Biochemist: The target is a DJ-1/PfpI domain-containing protein from Bacillus, possibly just one domain of it, and the binder is a nanobody.

Target: MKKILLFVYPTFAEFEITVATALLKKKYEIITAGLTKEMIISETGLQVQPHIELSEVRVEEYEGIIIPGGDEIHMKEAKPLFQLFVNFLSKEN

Starting nanobody: QVQLVESGGGLVQAGGSLRLSCAASGFTFRGSIMAWYRQAPGKEREWVAAILVVLDLKKYADSVKGRFTISRDNAKNTVYLQMNSLKPEDTAVYYCYVVTSGHYWGQGTQVTVSA

Structure prediction before any mutation:
Amino acid sequence: MKKILLFVYPTFAEFEITVATALLKKKYEIITAGLTKEMIISETGLQVQPHIELSEVRVEEYEGIIIPGGDEIHMKEAKPLFQLFVNFLSKEN
Amino acid sequence: QVQLVESGGGLVQAGGSLRLSCAASGFTFRGSIMAWYRQAPGKEREWVAAILVVLDLKKYADSVKGRFTISRDNAKNTVYLQMNSLKPEDTAVYYCYVVTSGHYWGQGTQVTVSA
């Protein structure tokens, strides 16, 4: 089944992505990833356990990537994922 | 559904500037990674710049650092590539690209830099 990566981090704005993930789940498996596998508290207080941590992400396995907004301090956790994806983009032709 | 429409290409003399635009629709713009690629005649397509839209976080290929700037306008769902100090080796077809619920390409816009 095709997979979509949803990156999660403390304070992520779950409301920005809720409708999109509900529609995508009809065709895709939604895999949540965090910097680590530690429990994450969303913007509104939802407790989210990531499926995988960043070290387990292989960019080529995913048809798409969604990165929600959140607090700037915690959004920095998406930097390593962005770099991983940029490395993939720079080699993909 | 997903649509990327590039514009702003053209002919310019070396040292000049151009701004490319990529108008996007059919996906959640803020939750995406968008990029510019280019392909010169007889060469492989190469990555130029990328933006993590939600953070306005930007990365560039070494060949364009300091000359090109990627940016976005969330209200217009549009990504830009400001190209300054253009060189003949920048001549290529420039493609807008997005990773969201899939991998999508625009049709490309020609940039030609004359000596």

Where do they meet?

Structural biologist: At a hydrophobic helical face carrying target Phe82, Phe85, Val86 and Leu89, and at the strand and loop around target Ile65 and Ile67. Numbering runs sequentially along each chain, without an antibody scheme. Every structure and binding outcome here is computed rather than measured. Each mutant is compared with the best design so far, the template.

Biochemist: What does L52E do in CDR2?

Structural biologist: Binder Leu52 rests against target Ile67 and Phe82. The substitution is predicted to diminish binding. Glutamate keeps only Phe82, and the pose shifts, breaking binder Arg30's salt bridge to target Glu16. A charge probably suits this oily patch poorly.

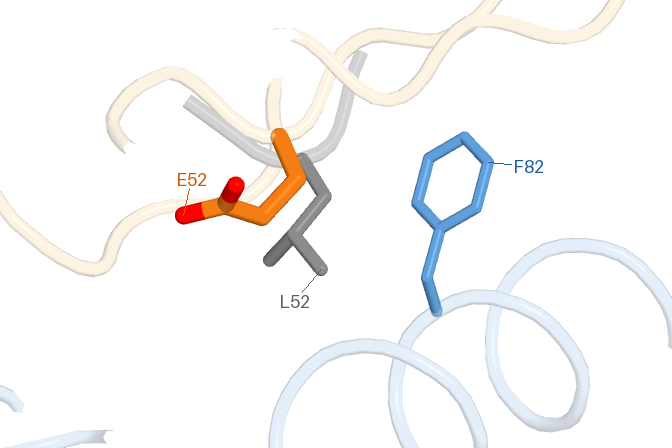
L52E by target Phe82, with the old binder overlaid on the new pose, the old side chain gray, the new orange and target residues blue. Dashes in these pictures mark polar contacts in a single prediction; the description keeps to bonds found in a majority of the models.

Biochemist: And G31S in CDR1?

Structural biologist: Binder Gly31 grazes target Ile65, Ile66 and Ile67. Predicted binding is about the same, so the template stays. Ser31 makes a backbone-to-backbone hydrogen bond with target Ile67, without evident benefit here.

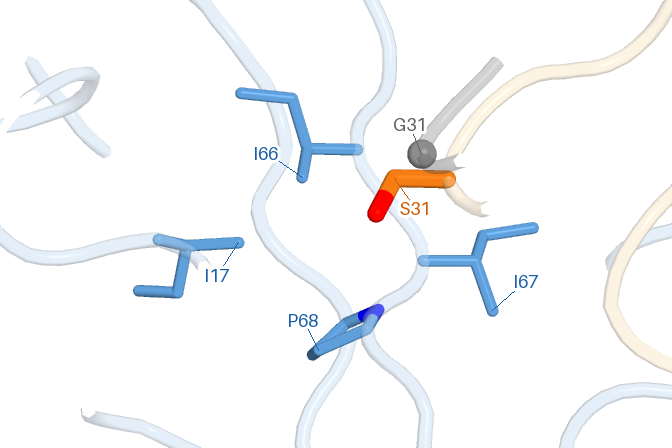
G31S with target Ile17, Ile66, Ile67 and Pro68.

Biochemist: What about I33V?

Structural biologist: In CDR1, Ile33 nestles against target Ile67, Phe82 and Phe85. Shortening it is predicted to diminish binding. The mutant cannot be placed reliably, suggesting that the missing methyl group helps fill this hydrophobic cluster.

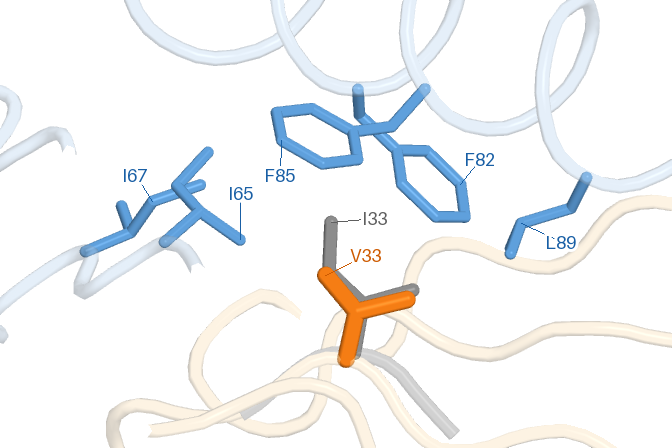
I33V with target Ile67, Phe82 and Phe85.

Biochemist: How does S101R fare in CDR3?

Structural biologist: Binder Ser101 touches target Leu24. The prediction is diminished binding. No dependable pose emerges, perhaps because a long, charged side chain fits badly there.

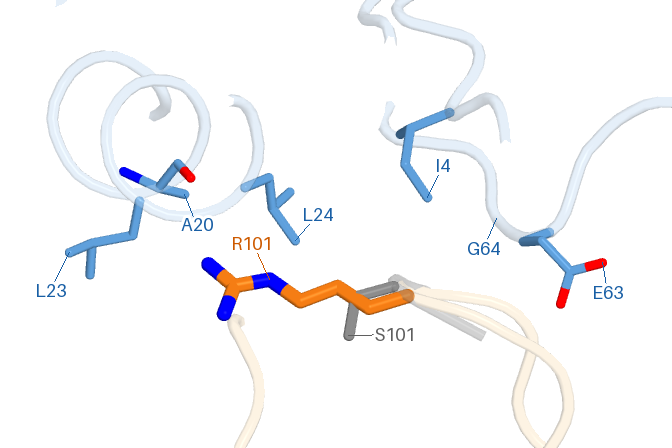
S101R overlaid on the template's pose, near target Ala20, Leu23 and Leu24.

Biochemist: And K59R?

Structural biologist: Lys59 of CDR2 lies across target Phe82 and Val86 and hydrogen-bonds to Gln83. Binding is predicted to hold steady, and the template keeps lysine. Arginine makes the same contacts, plausibly because it also has an aliphatic stem and a polar tip.

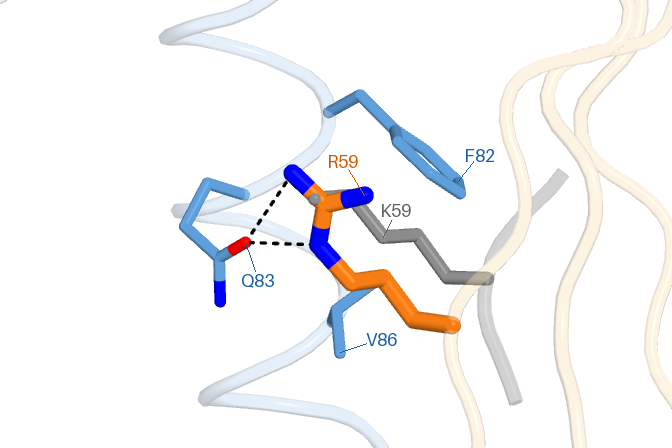
K59R with target Phe82, Gln83 and Val86.

Biochemist: What about R30K, L55G and T100S together?

Structural biologist: Binder Arg30 in CDR1 pairs with target Glu16, Leu55 in CDR2 touches target Met75, and Thr100 in CDR3 shares a backbone hydrogen bond with target Ile65. The combination is predicted to diminish binding. Its placement is uncertain. Losing leucine's hydrophobic contact may contribute, but the effects are entangled.

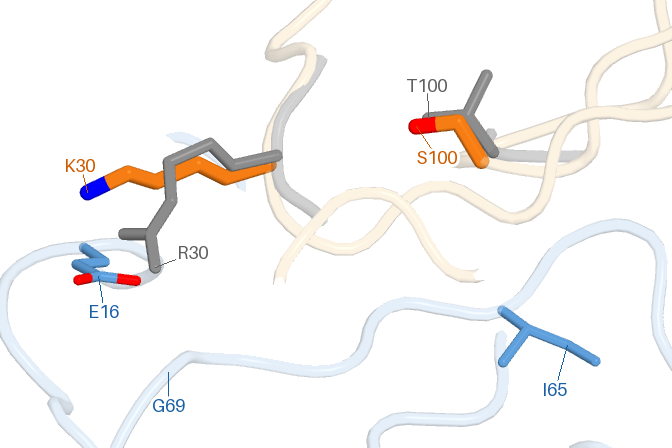
T100S and R30K overlaid on the template's pose, with target Glu16, Ile65 and Gly69.

Biochemist: And R30E, L52Y and L55E?

Structural biologist: Binder Arg30 meets target Glu16, while the leucines cover target Ile67, Phe82 and Met75. This mutant is predicted to diminish binding sharply. It has no trustworthy pose. Repulsion from Glu16 and charge beside Met75 are possible causes, though neither is isolated.

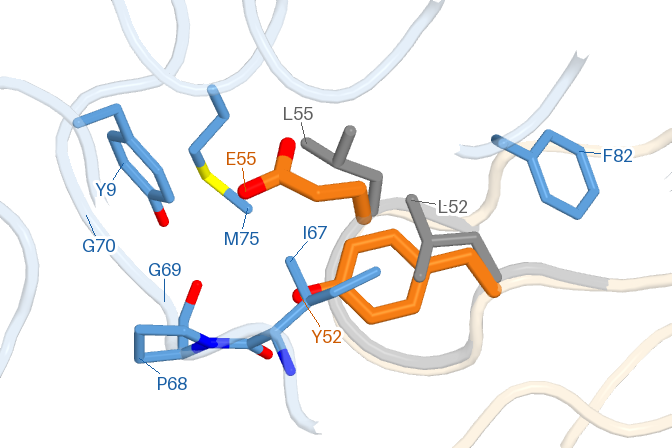
L52Y and L55E overlaid on the template's pose, with target Ile67, Met75 and Phe82.

Biochemist: What does G102Y do?

Structural biologist: Gly102 in CDR3 skims target Glu63 and Gly64. Tyrosine is predicted to diminish binding. It only brushes target Glu16 in a shifted pose, where binder Arg30 loses its salt bridge and binder Tyr37 its hydrogen bond to target Leu89's backbone. The loop may need glycine's smallness or flexibility.

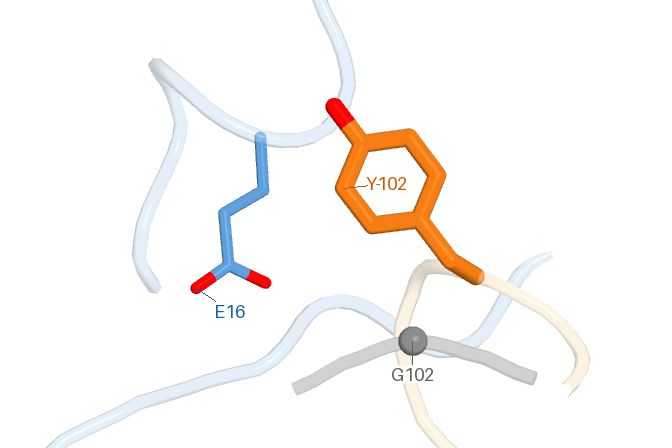
G102Y near target Glu16, with the old binder overlaid on the new pose.

Biochemist: What about R30K alone?

Structural biologist: Binder Arg30 forms the salt bridge with target Glu16. Predicted binding hardly moves, and arginine stays. Lysine finds no consistent partner, so that bridge seems dispensable.

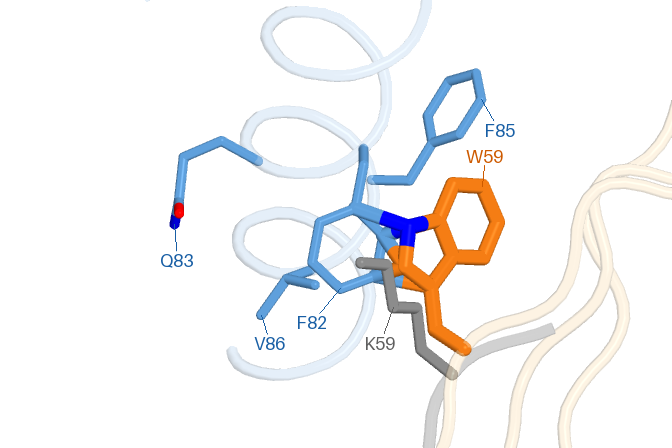
K59W with target Phe82, Gln83, Phe85 and Val86.

Biochemist: Before that R30K mutant comes one combining L55I, K59W and T100H. How does it fare?

Structural biologist: Binder Leu55 contacts target Met75, Lys59 spans target Phe82, Gln83 and Val86, and Thr100 bonds to target Ile65's backbone. Together the substitutions are predicted to diminish binding. The pose is unresolved, so contacts cannot assign a cause. Like R30K after it, this mutant leaves the template unchanged.

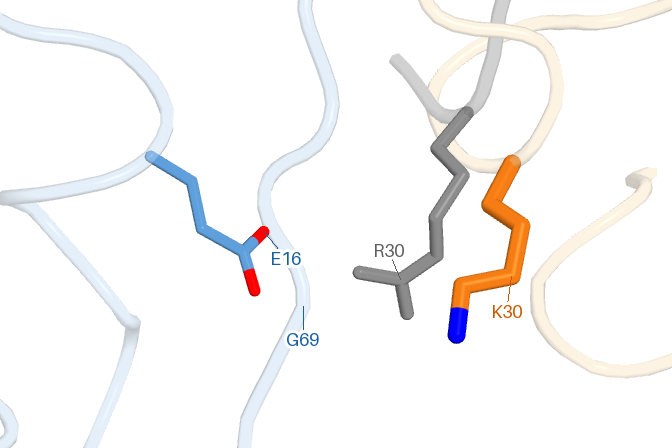
R30K with target Glu16 and Gly69.

Biochemist: And I51V?

Structural biologist: Ile51 in CDR2 has only glancing contact with target Phe82. Binding is predicted to stay level, so isoleucine remains. Valine is equally peripheral, which may explain the tolerance.

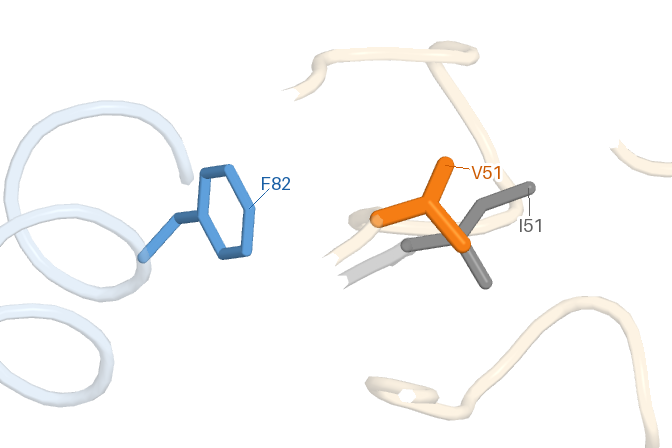
I51V with target Phe82.

Biochemist: What about I51M?

Structural biologist: This replaces the same binder isoleucine at the edge of target Phe82. Methionine is predicted to diminish binding. Its similarly faint contact does not explain why. Perhaps beta-branching, shared by isoleucine and valine, supports CDR2's shape.

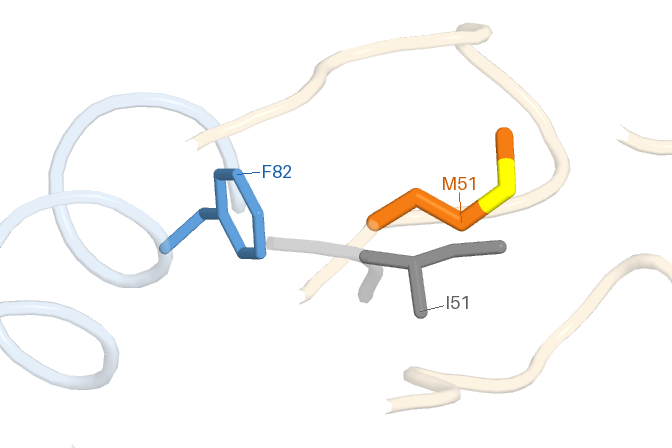
I51M with target Phe82.

Biochemist: How does V99F fare?

Structural biologist: Val99 in CDR3 sits against target Gly64 and Ile65. Phenylalanine is predicted to boost binding, and this mutant becomes the template. The ring also reaches target Tyr62, Glu63 and Phe85, probably filling space between strand and helix. Binder Ser101 gains a backbone hydrogen bond to target Glu63, while binder Thr100 loses its bond to Ile65.

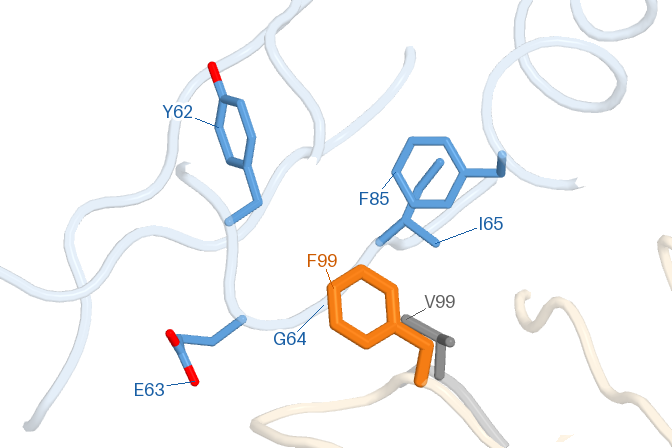
V99F with target Tyr62, Glu63, Gly64, Ile65 and Phe85.

Biochemist: And L52F?

Structural biologist: Binder Leu52 still contacts target Ile67 and Phe82. The change is predicted to diminish binding. Phenylalanine adds target Ala78, but binder Arg30's salt bridge goes, as does the backbone bond that binder Gly31 makes to Ile67 in this template. The ring may disturb neighboring CDR1 here.

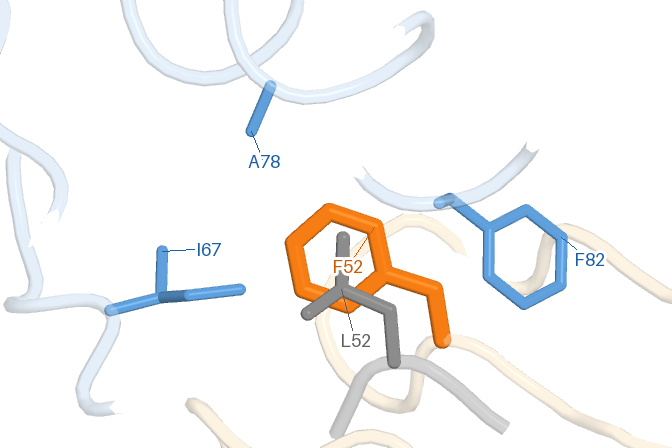
L52F with target Ile67, Ala78 and Phe82.

Biochemist: What does Y97F do?

Structural biologist: Tyr97 of CDR3 leans on target Leu89. Predicted binding is essentially unchanged, and tyrosine stays. Phenylalanine preserves that contact, suggesting the ring matters more than the hydroxyl, although hydrogen bonds from binder Glu44 and Ser101 disappear.

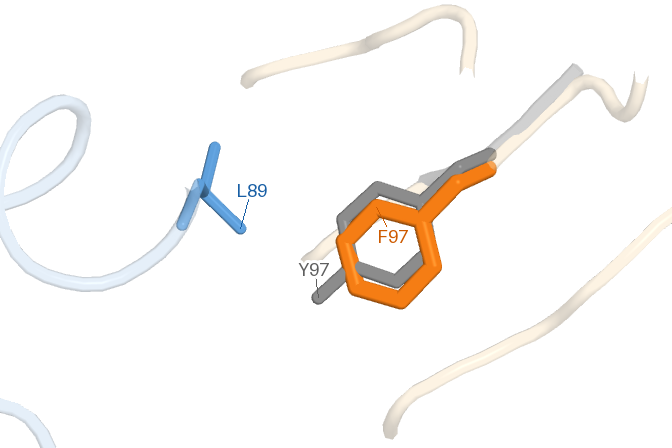
Y97F with target Leu89.

Biochemist: And G31S on this template?

Structural biologist: Binder Gly31 already shares a backbone hydrogen bond with target Ile67. This time serine is predicted to boost binding, and it joins the template. The bond persists, and binder Val54 regains a contact with target Met75 that was lost with V99F. Serine may steady the loop, though the contacts do not clearly explain why it helps only now.

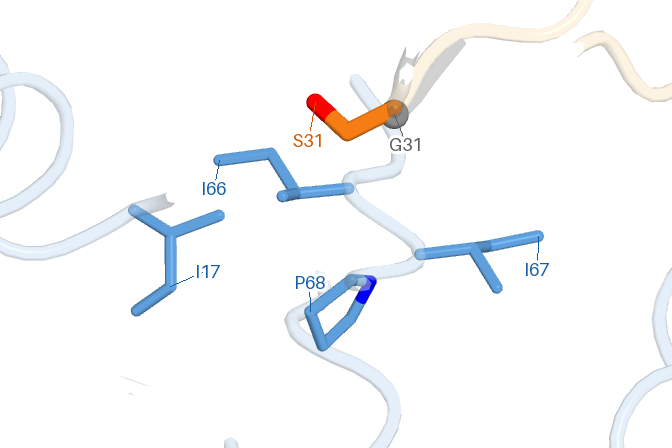
G31S with target Ile17, Ile66, Ile67 and Pro68.

Biochemist: What about I33V, L52F and F99Y?

Structural biologist: Binder Ile33 and Leu52 share target Ile67 and Phe82, while binder Phe99 lies between target Ile65 and Phe85. The trio is predicted to diminish binding greatly. No reliable arrangement emerges. I33V and L52F are each unfavorable alone on earlier templates, and burying a hydroxyl at position 99 might add to the cost.

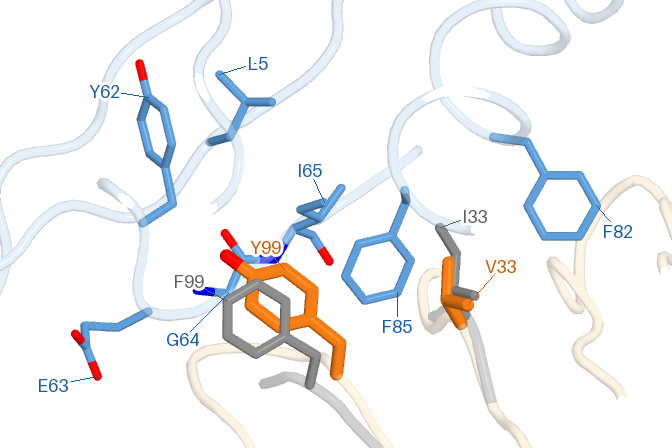
F99Y and I33V overlaid on the template's pose, with target Tyr62, Ile65, Phe82 and Phe85.

Biochemist: And L52F, V54Q and H103K?

Structural biologist: In CDR2, Leu52 touches target Ile67 and Phe82, and Val54 touches target Met75. His103 in CDR3 now rests on target Phe88. This combination is predicted to boost binding and becomes the template.

Binder Phe52 settles among target Ile73, Ala78, Leu81 and Phe82, Gln54 hydrogen-bonds to target Gly70's backbone, and Lys103 forms a salt bridge with target Glu92. Binder Ser31 switches to a side-chain bond with target Ile67's backbone, and binder Arg30's bridge is lost. The new polar contacts may accommodate the ring or outweigh its cost, but no single substitution can take the credit.

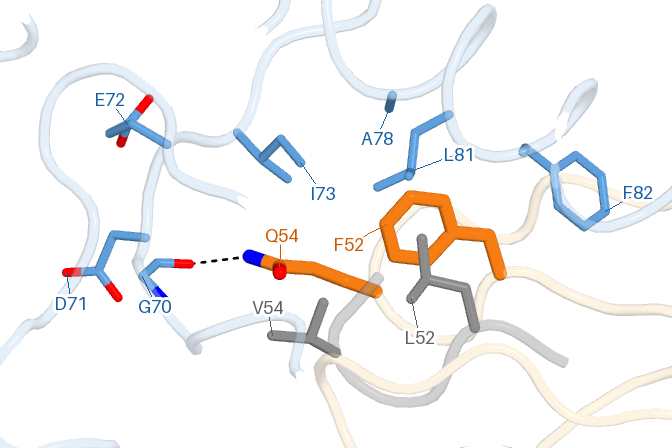
L52F and V54Q with target Gly70, Ile73, Ala78, Leu81 and Phe82.

Biochemist: Which design is best overall?

Structural biologist: That template, carrying G31S, L52F, V54Q, V99F and H103K. Together they are predicted to boost binding greatly over the start, with a confidently modelled interface.

Final nanobody: QVQLVESGGGLVQAGGSLRLSCAASGFTFRSSIMAWYRQAPGKEREWVAAIFVQLDLKKYADSVKGRFTISRDNAKNTVYLQMNSLKPEDTAVYYCYVFTSGKYWGQGTQVTVSA

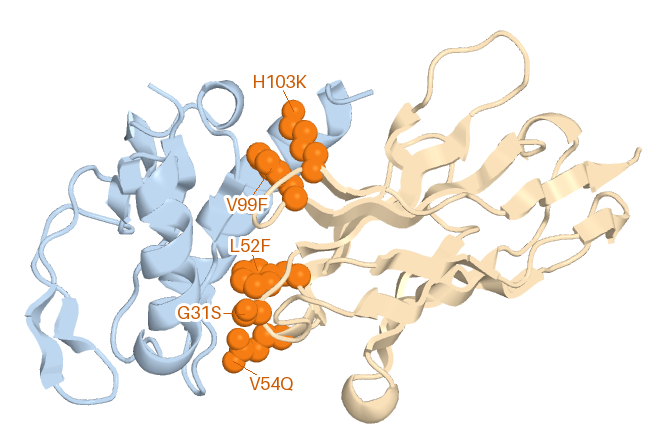
The final complex, with the target pale blue, the binder pale orange and the substituted side chains as orange spheres.

Biochemist: So what does this target want from a binder?

Structural biologist: The predictions favor close hydrophobic coverage of its helical face and adjoining strand. Binder Ile33 covers target Ile67, Phe82 and Phe85, while Phe99 spans target Ile65, Phe85 and Phe88. Binder Tyr37, Trp47 and an aromatic residue at 97 surround target Leu89, and binder Leu55 and Leu57 cover target Met75 and Ala78. Position 52 suits a hydrophobic side chain, with phenylalanine favored only alongside Gln54 and Lys103.

Around this core, the predictions favor hydrogen bonds from binder Ser31, Gln54 and Thr100 to the target backbone, lysine or arginine at 59 by target Gln83, and Lys103 facing target Glu92. The bridge to target Glu16 appears optional. In the binder, they argue against an acid at 52, a shorter side chain at 33, methionine at 51, and bulky replacements such as arginine at 101 or tyrosine at 102.